Fitting a nanobody to ribosomal protein uL29

A helical protein crowded with lysine, arginine and glutamate poses an awkward chemical problem. Its charged groups are well served by water, so a binder must replace whatever hydration it strips away, avoid pairing like charges, and find nonpolar surface among them. The target here is large ribosomal subunit protein uL29 from the Microgenomates group, and the binder is a nanobody with three binding loops, CDR1 to CDR3.

Target sequence: MKKDLKEIYSKTEKELRDLVKEKREELFRLNLDLRQNKLKNTRSIFNTRKEIARLLTLIREKELVLRQAPPEADRQDKTPKEAKQL

Starting nanobody: QVQLQESGGGLVQAGGSLRLSCTVSGRIGRYNTLGWFRQAAGKGREFVAAMLWDSDNTYHTDSVKGRFTISKDSAKNTMYLQMNSLKPEDTAVYYCAHSHSLWISVDEEDYDNWGQGTQVTVSS

Computed backbone of the complex, before any changes:
Amino acid sequence: MKKDLKEIYSKTEKELRDLVKEKREELFRLNLDLRQNKLKNTRSIFNTRKEIARLLTLIREKELVLRQAPPEADRQDKTPKEAKQL
Amino acid sequence: QVQLQESGGGLVQAGGSLRLSCTVSGRIGRYNTLGWFRQAAGKGREFVAAMLWDSDNTYHTDSVKGRFTISKDSAKNTMYLQMNSLKPEDTAVYYCAHSHSLWISVDEEDYDNWGQGTQVTVSS
Repeated sequence: MKKDLKEIYSKTEKELRDLVKEKREELFRLNLDLRQNKLKNTRSIFNTRKEIARLLTLIREKELVLRQAPPEADRQDKTPKEAKQL
Repeated sequence: QVQLQESGGGLVQAGGSLRLSCTVSGRIGRYNTLGWFRQAAGKGREFVAAMLWDSDNTYHTDSVKGRFTISKDSAKNTMYLQMNSLKPEDTAVYYCAHSHSLWISVDEEDYDNWGQGTQVTVSS
């Protein structure tokens, strides 16, 4: 059972992209260790790839939310738009 | 490579306290997980507690919640397990473990690197 990390869900798209970059660097080092026979648990490569995929999914989810709510550029308090609606 | 070394085990009477240390050599990534597992004689290795290295996000198994506290000292690259109100059933070899995953897991197969273990014995 894995426990979700609330902190990761609160990060911005840019912060998540920086984390993806860091995880890709970790994956590169793991692959290098594998080629040098220094990696004891080779499942770490598979698990690190899964982590990258999860982060990219979160980035996509944040992209969809931002496109659906561009008018809340400032804090958002809300003011009902009573424009005209009738 | 990440290498782990536990210390602080020993013999203690029931109700006593003990603090385990896990010193890490090598790089710990910002969003890596460190955890504690234990193995009683004749049993499988079971999860105790874990934390995300670059945050205060922690998780403890129910049987130790309220008694054990996981913590860290980032400057010393060391994780701790403070064990209070110890019971004889806490007797086991305690292992620290490291995962490249940013998601805390209770499954030992998700952890990439392991220490050699330190014995904790709680007498009646």

All structures and binding outcomes here are computer predictions, not measurements. Numbering runs sequentially along each chain rather than following an antibody scheme. Each variant is built on the best design so far, called the working design, and compared with it.

The first variant makes the edit S101V in CDR3, and the predicted outcome for binding is no change. Neither it nor the starting nanobody settles into a reliable position on the target, so there are no dependable contacts to compare. The edit is left behind.

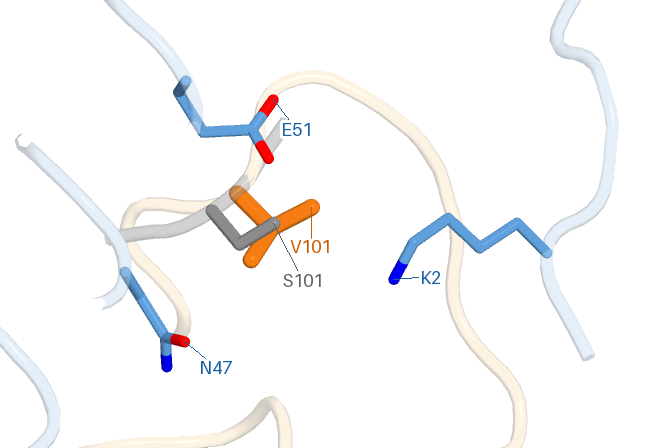
S101V near target Lys2, Asn47 and Glu51, with the old side chain gray, the new one orange and target residues blue. Throughout, dashed lines are the polar contacts of just the one model drawn; the text goes by what most predictions agree on, which may be fewer bonds.

With Y59L in CDR2, predicted binding is likely equal to that of the working design. The leucine only grazes target Met1 and Lys3, apparently too little to anchor the nanobody. Tyr59 stays.

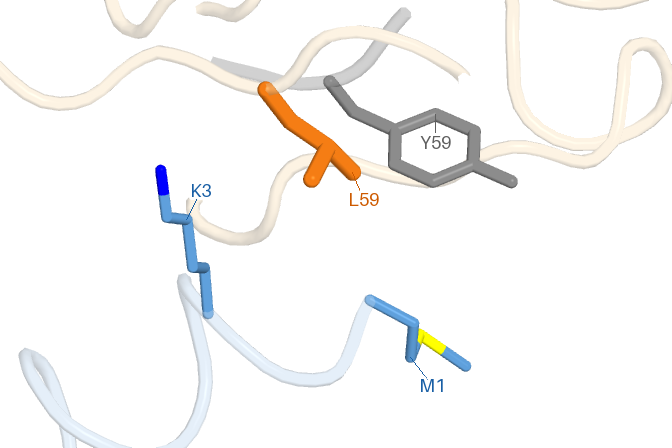
Y59L with target Met1 and Lys3.

Next comes H100Y in CDR3, and its expected consequence for complex formation is a gain. The nanobody now has a credible pose, in which Tyr100 lies against target Glu26, Leu30 and Ser44 while its backbone hydrogen-bonds to target Lys23. The larger ring plausibly suits this mixed patch, since it can cover nonpolar atoms while offering a hydroxyl to water. This variant becomes the working design.

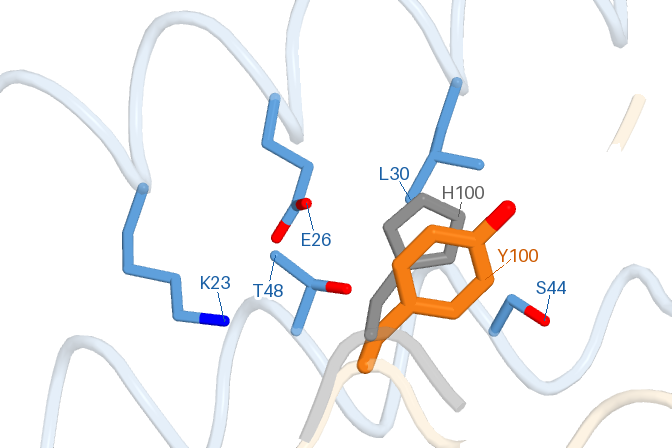
H100Y with target Lys23, Glu26, Leu30, Ser44 and Thr48.

The edit L102Y in CDR3 leaves predicted binding about where it was. Leu102 rests on target Ile8, Glu51 and Leu55, with a backbone hydrogen bond to Glu51. Tyrosine keeps the packing and adds target Lys23, and binder Asp110 gains a salt bridge to target Arg43, but the backbone bond is gone. Gains and losses may cancel, and Leu102 is retained.

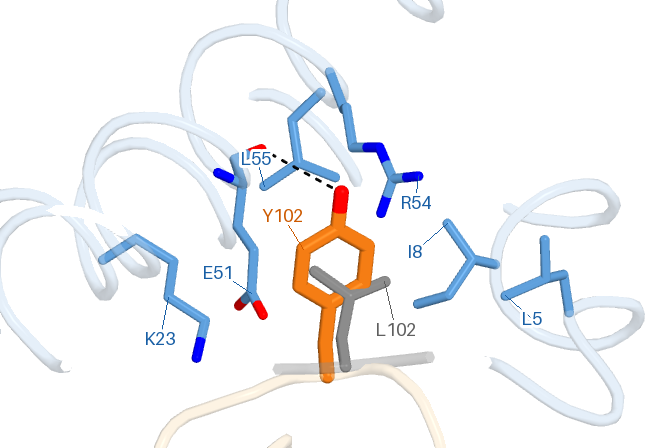
L102Y with target Leu5, Ile8, Lys23, Glu51, Arg54 and Leu55.

A variant combining N57S in CDR2 with S101L, W103T and D112A in CDR3 likely binds as well as the working design. Trp103 spreads over target Lys2, Asp4, Leu5 and Arg54 and hydrogen-bonds to Glu51, whereas threonine hardly reaches the surface. Leu101 trades a hydrogen bond to target Glu51 for packing, and Ala112 gives up one to target Ser44. In return, Ser57 bonds to target Glu7 and binder Asp110 engages target Arg43 and Asn47. These gains may mask the loss of the large ring. None of the edits is kept.

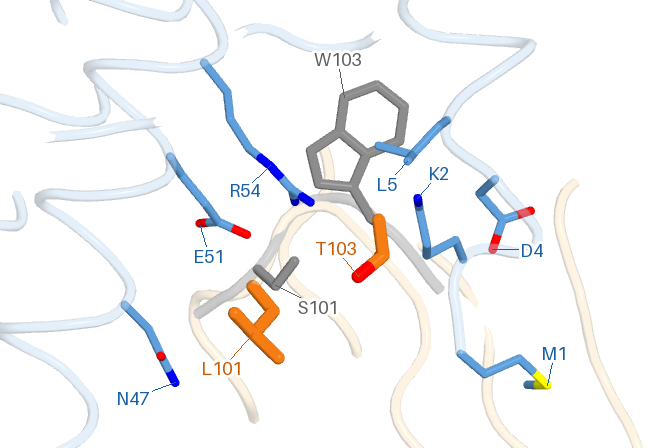
W103T and S101L with target Met1, Lys2, Asp4, Leu5, Asn47, Glu51 and Arg54.

R30K, L52R, Y59F and V106T, spread over all three loops, bring a predicted gain in complex formation. Leu52 had leaned on target Leu5; arginine instead forms salt bridges with target Asp4 and Glu7, its broad, positive guanidinium group suiting two neighboring carboxylates. Phe59 still rests on target Lys3, and Thr106 keeps the backbone pairing with target Met1 while also touching Lys3. Lys30 loses the arginine's salt bridge to target Glu22. Arg52 is an attractive explanation, but its effect is not isolated. All four edits are carried forward.

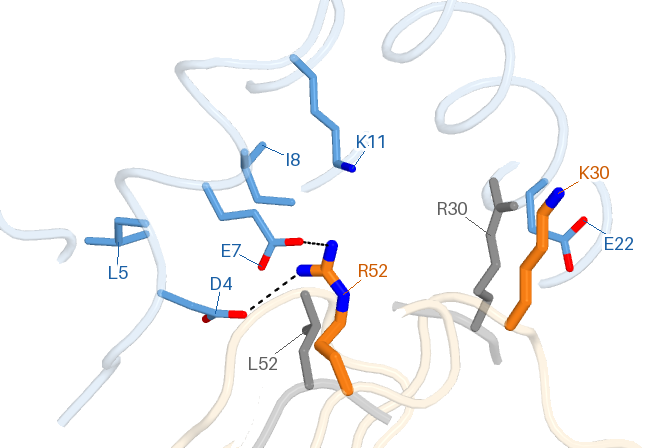
L52R and R30K with target Asp4, Leu5, Glu7, Ile8, Lys11 and Glu22.

The next variant carries R27H and G29I in CDR1 with I104L and Y111T in CDR3, and the predicted outcome is no change. His27 replaces an uncomfortable approach to the positive target Arg29 with a hydrogen bond to target Glu26, though binder Asp112 loses its bond to target Ser44. Ile29 and Thr111 make little or no contact, and Leu104 preserves the backbone pairing with target Lys3. The working design stands.

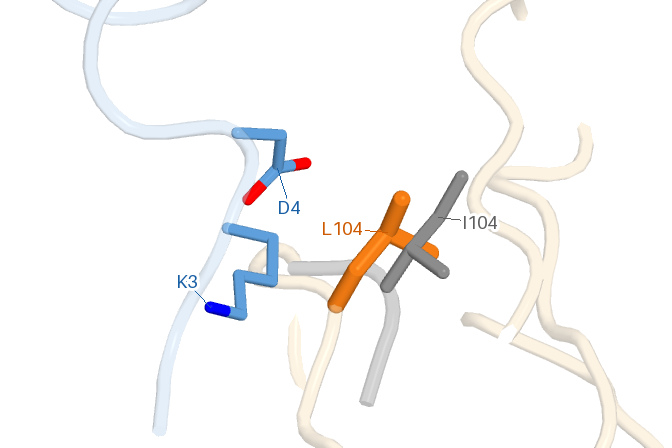
I104L with target Lys3 and Asp4.

With I104S alone, modelled binding is likely the same as the working design's. Serine exchanges isoleucine's packing on target Lys3 and Asp4 for hydrogen bonds to Asp4, and the backbone pairing with Lys3 survives. That such different side chains serve equally suggests the main chain does the important work here. Ile104 stays.

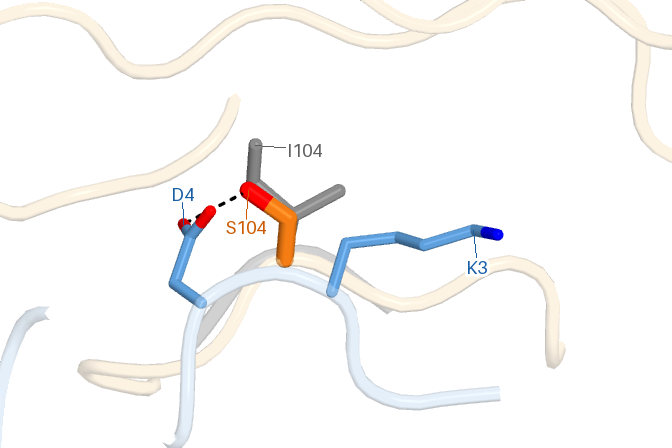
I104S with target Lys3 and Asp4.

G29R, S55N, F59L and L102N together cause a large predicted loss in complex formation, and no reliable pose remains. Gly29 and Ser55 were marginal contacts, while Phe59 lay on target Lys3 and Leu102 on target Lys23, Glu51 and Leu55. A small polar amide may be a poor substitute in that partly nonpolar patch, although any of the four edits could contribute. The variant is dropped.

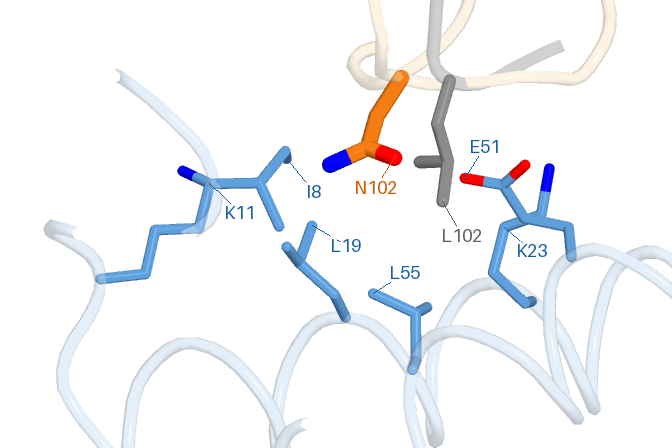
L102N with target Ile8, Lys11, Leu19, Lys23, Glu51 and Leu55.

For D107E in CDR3, the predicted outcome is no change in binding. Either carboxylate hydrogen-bonds to the backbone of target Met1, so the extra methylene seems to be accommodated without benefit. Asp107 is retained.

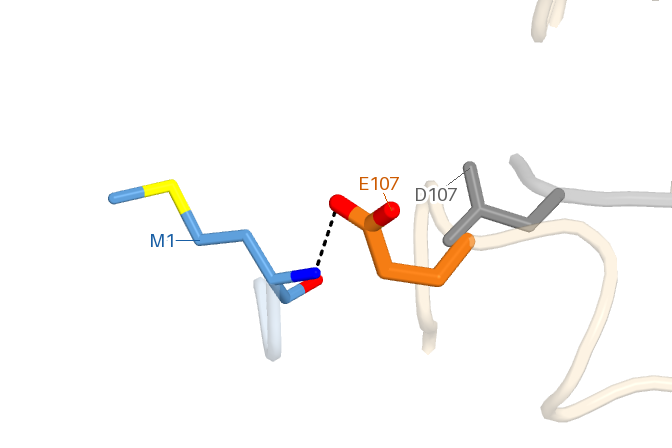
D107E with target Met1.

Pairing N32S in CDR1 with F59Y likely makes binding weaker than the working design's in the model. Asn32 hydrogen-bonds to target Glu26, but the shorter serine holds no lasting contact. Tyr59 lies on target Lys3 just as phenylalanine does, while binder Leu102 and Ile104 each lose some packing. The missing bond to Glu26 is a plausible cause, though the two edits are not separated. Neither is kept.

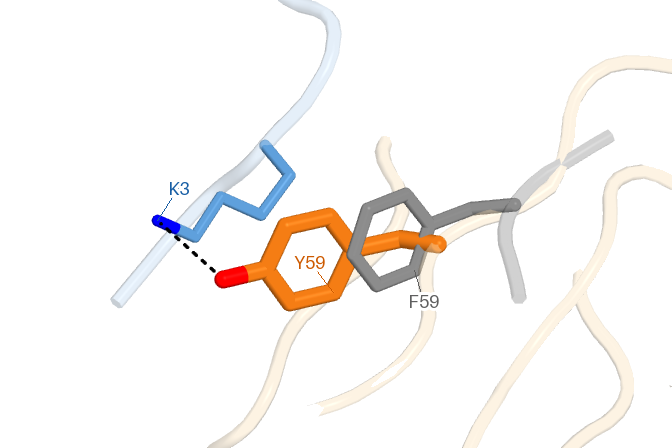
F59Y with target Lys3.

L102Y is now tried on the current working design, and the expected consequence is a gain in complex formation. Leucine contacts target Lys23, Glu51 and Leu55; tyrosine instead reaches target Ile8, Lys11 and Leu19, this time keeping the backbone bond to Glu51. CDR1 also engages, with Lys30 and Tyr31 both bonding to target Asp18, although Ile104 loses its packing. The same edit was neutral before positions 30, 52, 59 and 106 changed, so its value appears to depend on its surroundings. Tyr102 joins the working design.

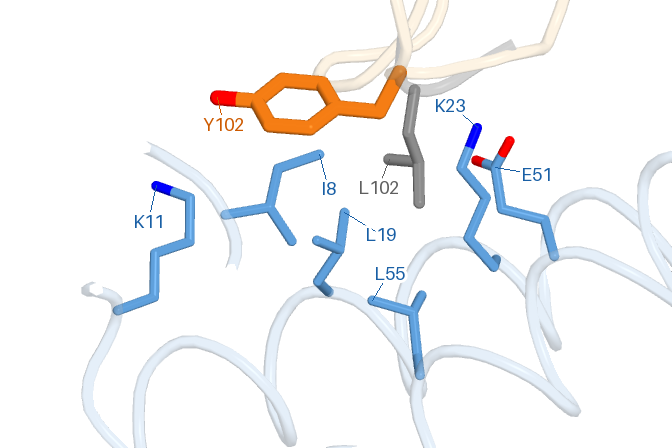
L102Y with target Ile8, Lys11, Leu19, Lys23, Glu51 and Leu55.

The combination N32G, Y102E, S105N and D110F gives a steep decline in predicted binding. The nanobody no longer finds a dependable pose. Glycine cannot make Asn32's bond to target Glu26, and glutamate would put a charge where the ring covered target Ile8 and Leu19, close to Glu51. Both are likelier culprits than the edits at the lightly engaged Ser105 and Asp110, but this is inference. All are discarded.

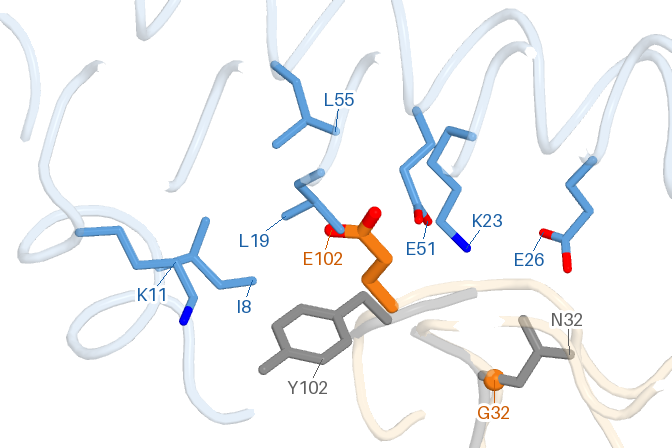
Y102E and N32G, laid onto the working design's pose, with target Ile8, Lys11, Leu19, Lys23, Glu26, Glu51 and Leu55.

With S101E, predicted binding is far weaker than the working design's. Ser101 hydrogen-bonds to target Lys2 and Glu51. Glutamate makes a salt bridge with Lys2 but cannot donate a hydrogen bond to Glu51, and CDR1 loses its hold on target Asp18. Since valine, and leucine in combination, were tolerated here in earlier designs, a negative charge beside Glu51 is the probable trouble. Ser101 stays.

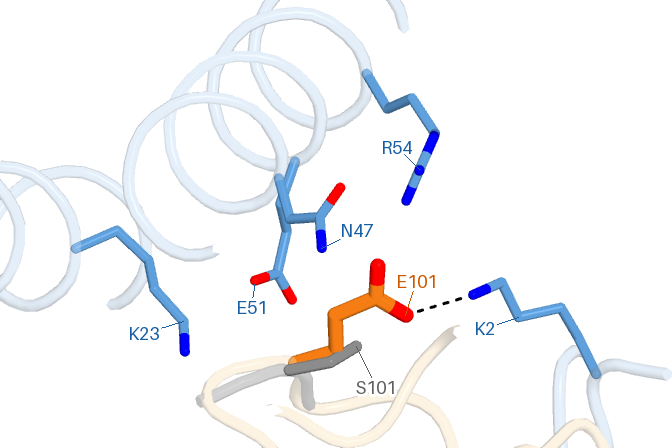
S101E with target Lys2, Lys23, Asn47, Glu51 and Arg54.

I104P with T106S, both in CDR3, produces a predicted loss in complex formation. Ile104 and Thr106 pair through their backbones with target Lys3 and Met1, respectively. In the variant both pairings vanish, as does binder Asp107's bond to Met1. Proline has no amide hydrogen and restricts the main chain, which could explain why it would disrupt a position that accepts leucine and serine, though T106S may share the blame. Neither edit is kept.

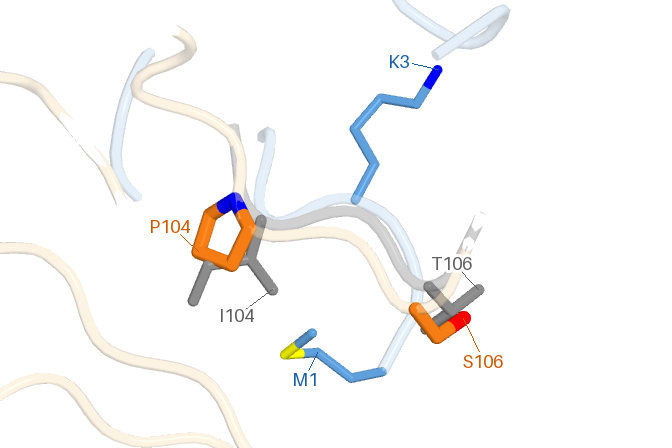
I104P and T106S with target Met1 and Lys3.

Another variant makes R27Y, Y102L, I104M and S105N, and the predicted outcome is a sharp decline. Tyr27 rests on target Arg29, removing the like-charge pair, and Asn105 remains peripheral. However, Leu102 holds only target Leu55, Met104 loses the backbone pairing with target Lys3, and CDR1 lets go of target Asp18. Undoing the helpful tyrosine probably accounts for part of the loss. The working design is unchanged.

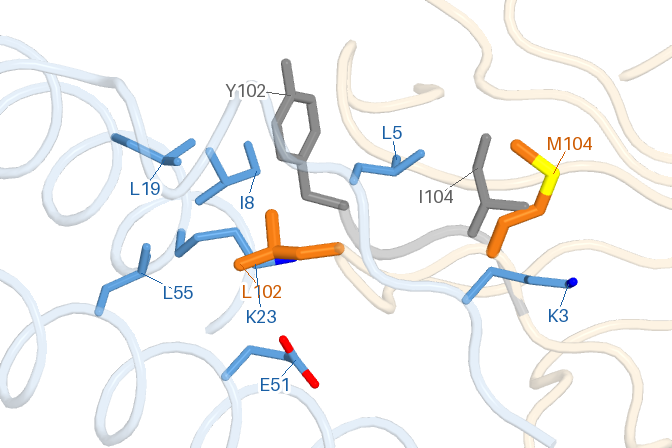
Y102L and I104M with target Lys3, Leu5, Ile8, Leu19, Lys23, Glu51 and Leu55.

With N57S and D110E, modelled binding is likely better than the working design's. Asn57 only skims target Glu7, whereas serine's hydroxyl hydrogen-bonds to it, and binder Arg52 adds a bond to the backbone of target Asp4. Glu110 merely brushes target Lys2, Arg43 and Asn47. The contacts point toward Ser57, but the edits arrive together, and both are carried forward.

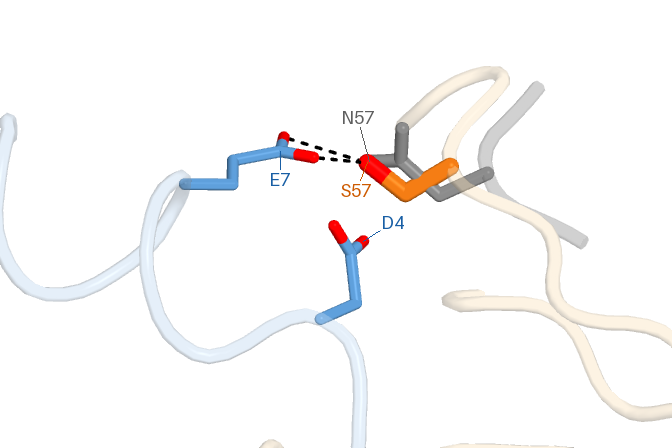
N57S with target Asp4 and Glu7.

S101E is tried on this new working design, with a large predicted loss in complex formation. Glutamate again bridges to target Lys2, and it presses against target Glu51 where serine made a hydrogen bond. The repeat supports the inference that a salt bridge cannot pay for crowding two carboxylates. The edit is dropped.

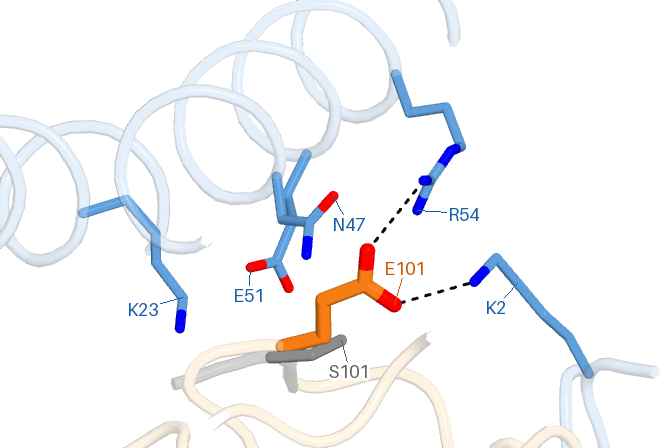
S101E with target Lys2, Lys23, Asn47, Glu51 and Arg54.

The best design overall carries R30K, L52R, N57S, Y59F, H100Y, L102Y, V106T and D110E. It has a confidently modelled interface and is predicted to bind far better than the starting nanobody.

Final nanobody: QVQLQESGGGLVQAGGSLRLSCTVSGRIGKYNTLGWFRQAAGKGREFVAAMRWDSDSTFHTDSVKGRFTISKDSAKNTMYLQMNSLKPEDTAVYYCAHSYSYWISTDEEEYDNWGQGTQVTVSS

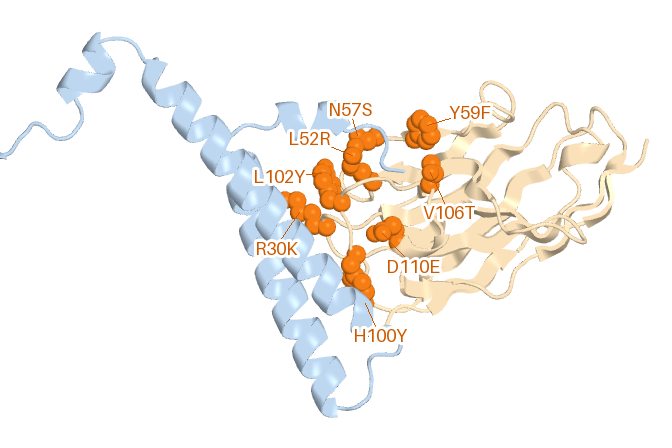
The final complex, with the target pale blue, the binder pale orange and side chains that differ from the start as orange spheres.

The predictions favor an aromatic CDR3 surrounded by well-matched polar groups. The clearest evidence is for Tyr100 against target Glu26, Leu30 and Ser44, and, in the right surroundings, Tyr102 against target Ile8, Lys11 and Leu19. Trp103 covers a broad patch including target Leu5, Arg54 and Leu55, though it is not shown to be essential. Position 101 suits an uncharged residue such as serine, and positions 104 and 106 should preserve backbone pairing with target Lys3 and Met1.

Around this core, with evidence only from combined edits, the predictions favor positive charges and hydrogen-bond donors facing the target's acids: Arg52 at Asp4 and Glu7, Ser57 at Glu7, Lys30 and Tyr31 at Asp18, and Asn32 at Glu26. They argue most firmly against glutamate at binder position 101, and more tentatively against asparagine or glutamate at 102, proline at 104 and shortening Asn32.